The target is a VOC domain-containing protein from Candidatus Lokiarchaeota archaeon.

Target sequence: MSKKPLEIDLSDLKVAQLGIVVKNAEEQAKIMESIYGMPKFAIMIDKGTVTYRGKESNITLKIAMSRFNNMQIELIELVEGECIYKEFLDSGKEGLQHLSYFVEDLDTYIEAFKKAGFEVIHYGQIGKQRFAYFDTKETFGILLEFQETVKRRKKK

Starting minibinder, 88 residues: MISQFIQIYIYLWILFIDSEYAEKIFDQFAKVAELLRATDLNKEQRKKVIEGLSELQKLAEEAANDDIDEDDYEDLMEDIDDLKKELQ

All structures and effects on binding described here are computed predictions, not laboratory measurements.

## Mutant 1: Trp13 to Glu, Ala33 to Gly

Trp13, on the binder's first helix, lies against the target's Arg67, Asn70, Met71 and Gln72. Ala33, on the second helix, touches target Ala42. With Glu and Gly in their places, predicted binding is greatly diminished.

The mutant has no reliable bound structure to inspect. Losing a large ring could empty part of the interface, and glycine could loosen the helix, but the two effects can't be separated. The starting sequence remains the working design.

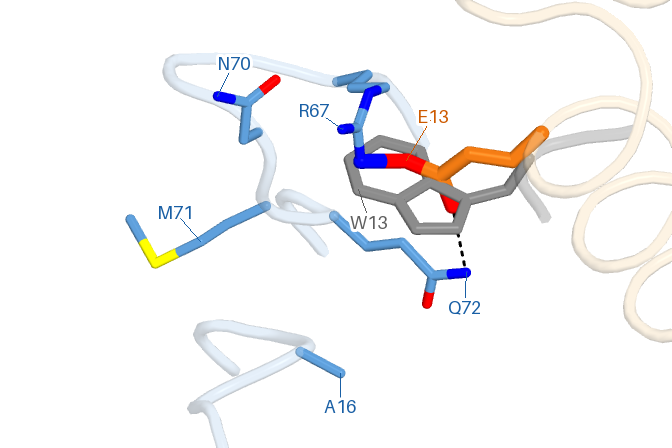
Trp13 to Glu, with the old side chain in gray, the new one in orange, and target residues including Arg67, Met71 and Gln72 in blue. Throughout, dashed lines are the polar contacts of just the one model drawn; only those that persist from model to model count as bonds in the text.

## Mutant 2: Glu23 to Arg, Ala33 to Gly

Both positions are on the second helix, where Glu23 grazes target Arg67 and Ala33 meets target Ala42. This mutant's predicted engagement with the target fades sharply.

Again, the binder can't be placed with confidence. Gly33 is a suspect because both mutants so far carry it, though a positive charge near Arg67 could also hurt.

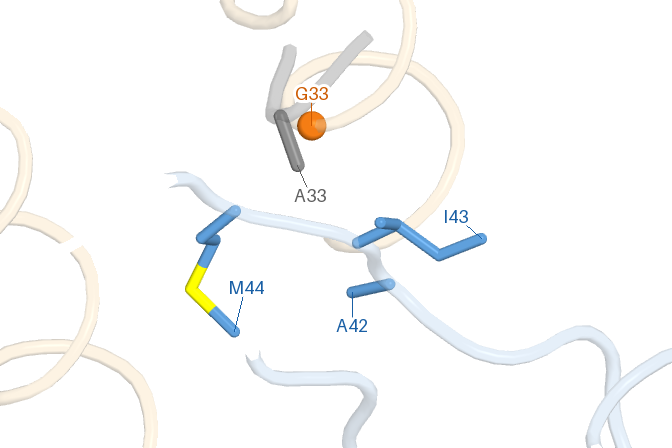
Ala33 to Gly beside target Ala42, Ile43 and Met44.

## Mutant 3: Phe26 to Arg, Glu78 to Tyr

Phe26, on the second helix, rests against target Arg67, while Glu78, on the fourth, forms a salt bridge with target Arg152. The prediction flags this pair as probably far looser than the working design.

No dependable complex emerges. Plausibly, Arg26 repels Arg67, and uncharged Tyr78 can't replace the salt bridge.

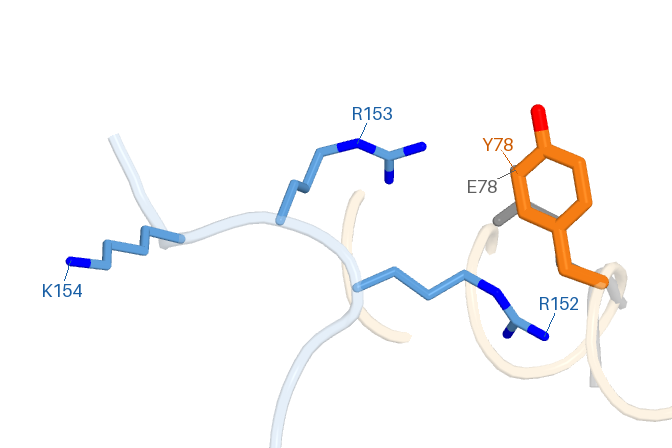
Glu78 to Tyr near target Arg152, Arg153 and Lys154.

## Mutant 4: Trp13 to Asp

The only change is to the binder's tryptophan, which covers target Arg67 and the stretch from Asn70 to Gln72. The model suggests that Asp leaves affinity lower than before.

Asp13 touches Gln72 and hydrogen bonds to it, but lets go of the other residues. That polar bond seems a poor trade for the ring's broad surface.

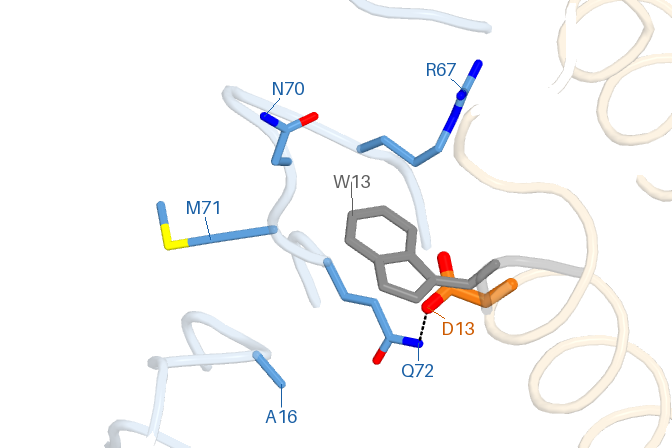
Trp13 to Asp among target Arg67, Asn70, Met71 and Gln72.

## Mutant 5: Arg37 to Leu

Arg37, on the second helix, lies across target Ile43 and Met44 and hydrogen bonds to the Ile43 backbone. With Leu here, binding appears enhanced in the prediction.

Leu37 keeps both neighbors but gives up the hydrogen bond, and binder Ile2 eases away from target Ile45. This greasy stretch of strand probably suits a hydrophobic side chain better than a charged one that must shed water to approach it. Leu37 joins the working design.

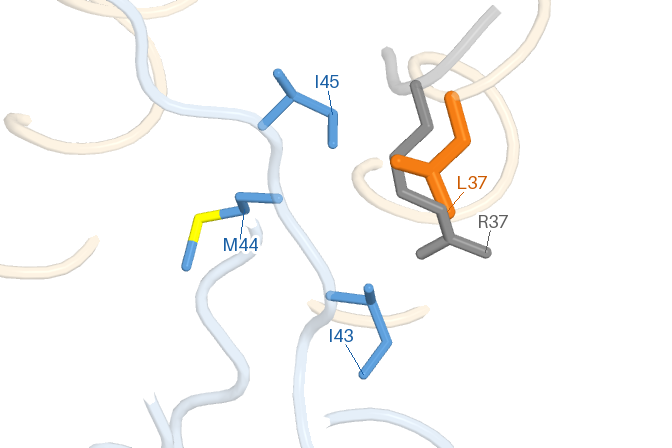
Arg37 to Leu alongside target Ile43, Met44 and Ile45.

## Mutant 6: Trp13 to Asp, Phe29 to His

In the updated design, Trp13 touches target Ala16, Arg67, Met71, Gln72 and Phe102. Phe29, on the second helix, covers target Ala42 and Met44. The double mutant's engagement is predicted to fade.

Asp13 makes a salt bridge to Arg67 and a hydrogen bond to Gln72, while His29 retains only Met44. Both positions surrender hydrophobic contact, so either could be responsible.

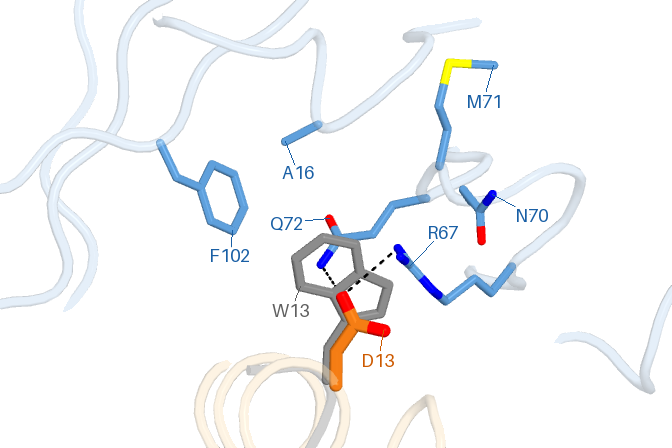
Trp13 to Asp, with target residues including Arg67, Gln72 and Phe102.

## Mutant 7: Ile10 to Phe, Glu20 to Pro

Ile10, on the first helix, sits against target Phe102 and Gln129. Glu20 is in a binder loop with no lasting target contact. In predicted binding, the pair is probably indistinguishable from the working design.

Phe10 keeps those partners and adds target Gln72, while Pro20 stays off the interface. Binder Ile6, Gln7 and Leu37 also gain contacts. These additions don't explain the flat result, and neither mutation is kept.

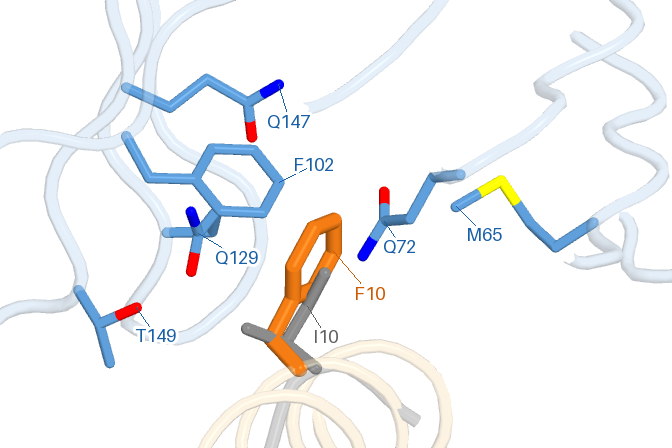
Ile10 to Phe amid target Gln72, Phe102 and Gln129.

## Mutant 8: Trp13 to Asp in the Leu37 design

This time Phe29 is left alone, and only Trp13 changes, at its site among target Ala16, Arg67, Met71, Gln72 and Phe102. The model puts affinity lower than before.

Asp13 again pairs with Arg67 and hydrogen bonds to Gln72, and binder Asp69 gains a salt bridge to target Lys155. Asp13 is therefore costly even without His29, probably because it abandons the site's hydrophobic residues.

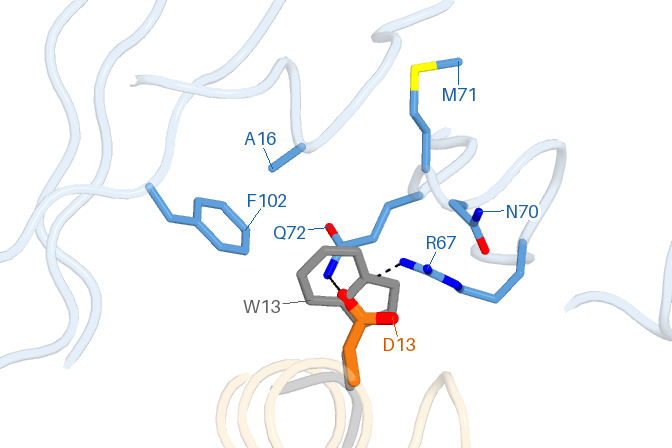
Trp13 to Asp, shown with target Ala16, Arg67, Met71, Gln72 and Phe102.

## Mutant 9: Phe26 to Leu, Asp79 to Glu

Phe26 leans on target Arg67, and Asp79, on the fourth helix, forms salt bridges with target Lys128 and Arg152. With these two conservative mutations, modelled binding appears diminished.

Both new residues keep the same partners, and binder Ile2 regains target Ile45, so the contacts offer no clear explanation. One possibility is that leucine misses the attraction between an aromatic ring and arginine's positive charge.

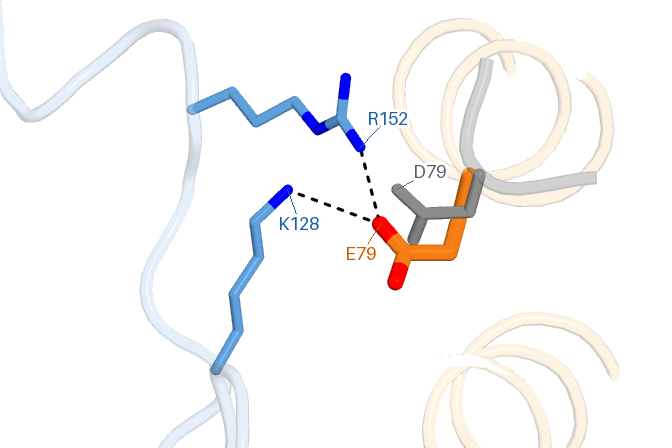
Asp79 to Glu next to target Lys128 and Arg152.

## Mutant 10: Ile2 to Gln, Glu74 to Leu

Ile2, at the start of the first helix, only brushes target Ile45. Glu74, on the fourth, has no consistent target partner. This mutant's engagement is predicted to intensify.

Gln2 settles against Ile45, and binder Asp71 picks up target Arg153, though Leu74 itself makes no stable contact. Better seating of either helix might account for the gain. Both mutations enter the working design.

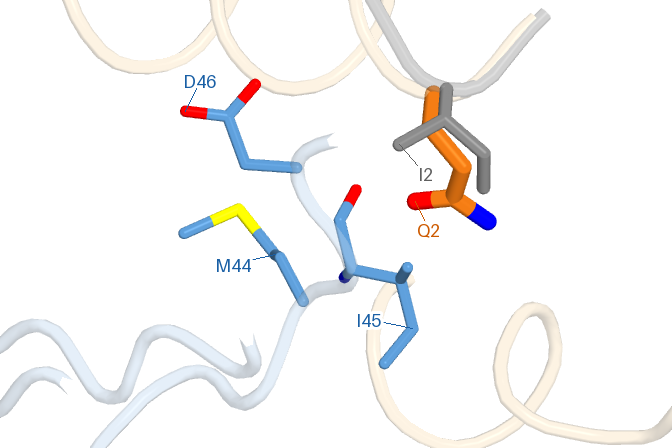
Ile2 to Gln by target Met44, Ile45 and Asp46.

## Mutant 11: Ser3 to Tyr, Ala22 to Tyr

Ser3, on the first helix, skims target Ile126 and Gly127, and Ala22, on the second, just reaches target Arg67. The two tyrosines are flagged by the model as probably looser than the working design.

Each presses more closely on those neighbors, and the backbone of binder Ile17 gains a hydrogen bond to Arg67. However, binder Phe26 loses Arg67, so the added bulk may displace a more useful interaction.

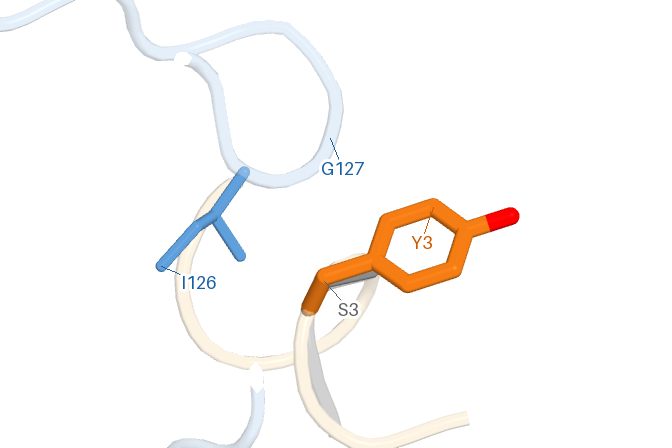
Ser3 to Tyr beside target Ile126 and Gly127.

## Mutant 12: Ile10 to Asp, Ala22 to Gly

Ile10 now makes only light contact with target Gln72, Phe102, Gln129 and Thr149, as Ala22 does with target Arg67. The model suggests these mutations lower affinity.

Asp10 hydrogen bonds to Gln72, and Gly22 drops out of contact. Binder Gln7 and Asp75 gain interactions, but a charge beside Phe102, a more flexible helix, or both may outweigh them.

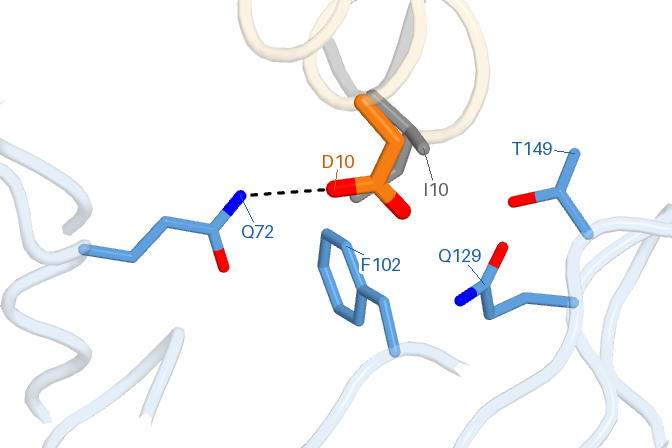
Ile10 to Asp among target Gln72, Phe102, Gln129 and Thr149.

## Mutant 13: Gln7 to Arg, Leu37 to Gln

Gln7, on the first helix, touches target Lys128 and hydrogen bonds to the backbone and side chain of target Gln129. Leu37 rests on target Ile43. In the presence of both mutations, predicted binding falls steeply.

Arg7 loses the hydrogen bonds and only grazes target Lys128, Gln129 and Arg152, and binder Asp79 loses its salt bridge to Lys128. Charge repulsion is a likely contributor. Gln37 still meets Ile43, but may suit it less well than leucine.

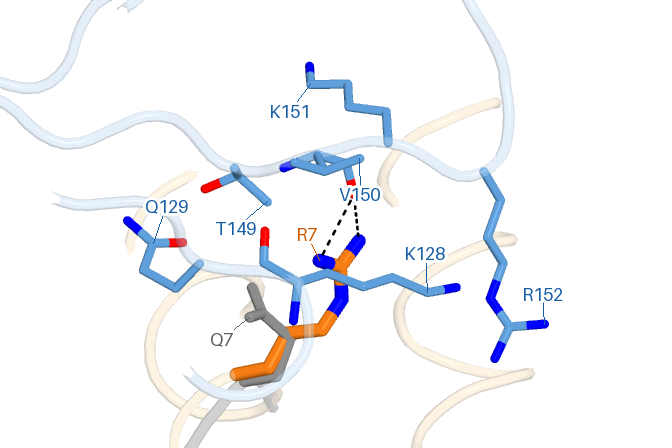
Gln7 to Arg near target Lys128, Gln129 and Arg152.

## Mutant 14: Trp13 to Ala, Asp75 to Gln

Trp13 currently spans target Arg67, Asn70, Met71 and Gln72, while Asp75, on the fourth helix, lies against target Arg152. The mutant's engagement is expected to fade dramatically.

Ala13 reaches only Gln72, Gln75 hardly meets the target, and binder Asp79 loses its salt bridge to Arg152. New contacts from binder Tyr9 and Ile10 don't compensate. The missing ring and weakened charge pairing may both matter.

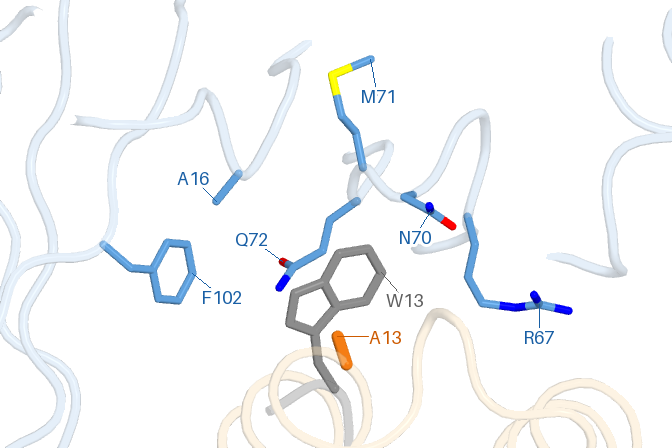
Trp13 to Ala, with target Arg67, Asn70, Met71 and Gln72.

## Mutant 15: Asp75 to Ser

Here Asp75, the binder residue beside target Arg152, changes alone. The prediction marks serine as probably indistinguishable from the working design.

Ser75 merely brushes target Lys128, while binder Trp13 and Ile14 gain contact with target Phe102. This particular charge seems dispensable, which hints that Ala13 was the previous mutant's larger problem, although Ser and Gln need not behave alike. The working design keeps Asp75.

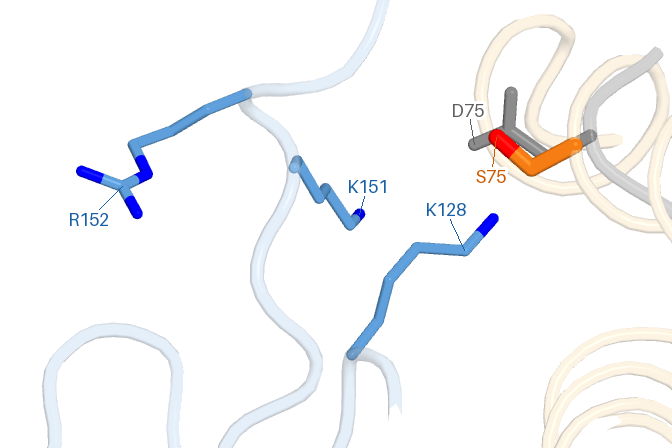
Asp75 to Ser near target Lys128, Lys151 and Arg152.

## Mutant 16: Ile10 to Phe, Trp13 to Phe

These positions are a helical turn apart. Ile10 lightly touches target Gln72, Phe102, Gln129 and Thr149, and Trp13 covers target Arg67 and Asn70 through Gln72. The model suggests that two phenylalanines leave affinity higher than before.

Phe10 nestles against Gln72, Phe102 and Gln129, while Phe13 trades Arg67 for Phe102. Binder Ile17 and Asp18 reach Asn70, and binder Tyr9 hydrogen bonds to the backbone of target Ser66, though Gln7 loses its bond to the Gln129 side chain.

Phe10 brought no gain alongside Trp13 and Pro20, so a smaller ring at position 13 may let the two aromatics fit together. That remains an inference, since Phe13 is never tried alone. Both mutations are kept.

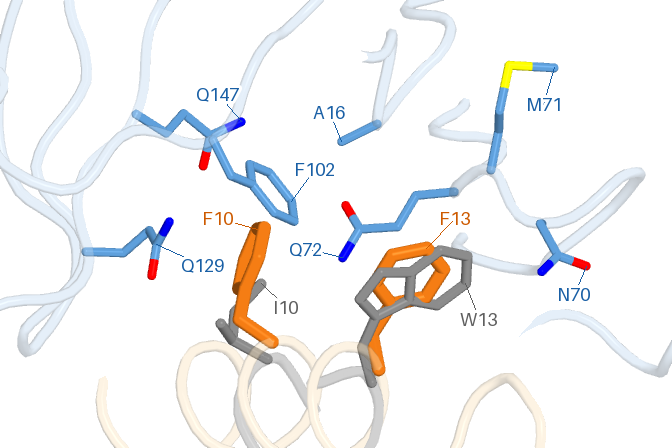
Ile10 to Phe and Trp13 to Phe among target Asn70, Met71, Gln72, Phe102 and Gln129.

## What this target wants

The best design combines Ile2 to Gln, Ile10 to Phe, Trp13 to Phe, Arg37 to Leu and Glu74 to Leu. Its interface is confidently modelled, and its predicted binding is far better than the starting design's.

Final sequence: MQSQFIQIYFYLFILFIDSEYAEKIFDQFAKVAELLLATDLNKEQRKKVIEGLSELQKLAEEAANDDIDEDDYLDLMEDIDDLKKELQ

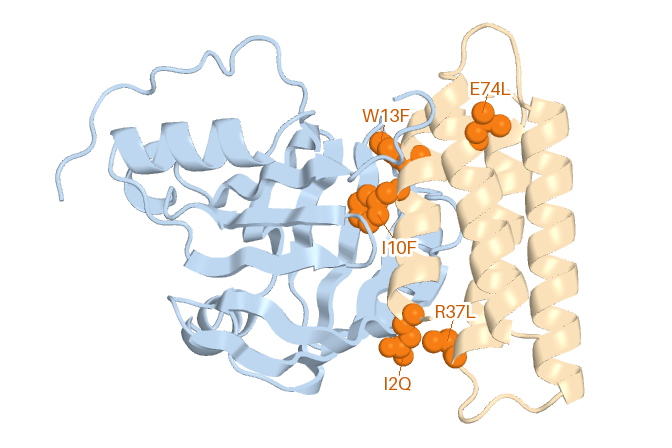
The final complex, with the target in pale blue, the binder in pale orange and the mutated side chains as orange spheres.

The predictions favor an aromatic center, with binder Tyr9, Phe10 and Phe13 gathered around target Gln72 and the two phenylalanines also meeting target Phe102. The evidence is strongest at position 13, where every mutant without a ring fares worse, even when it gains a salt bridge.

Along the target strand from Ala42 to Met44, they favor hydrophobic partners. Binder Phe5, Ile6, Phe29, Ala30, Ala33 and Leu37 line this stretch, and Leu37 is the one improvement traced to a single mutation. The target's Lys128, Lys151 and Arg152 are met by acids at binder positions 72, 78, 79 and 82, while position 75 tolerates serine.

The clearest thing to avoid is Asp at position 13. With less certainty, because these mutations came in pairs, the predictions also disfavor an acid at position 10, arginine facing the target's positive residues, glycine in the second helix, and changes that take Phe26's ring away from target Arg67.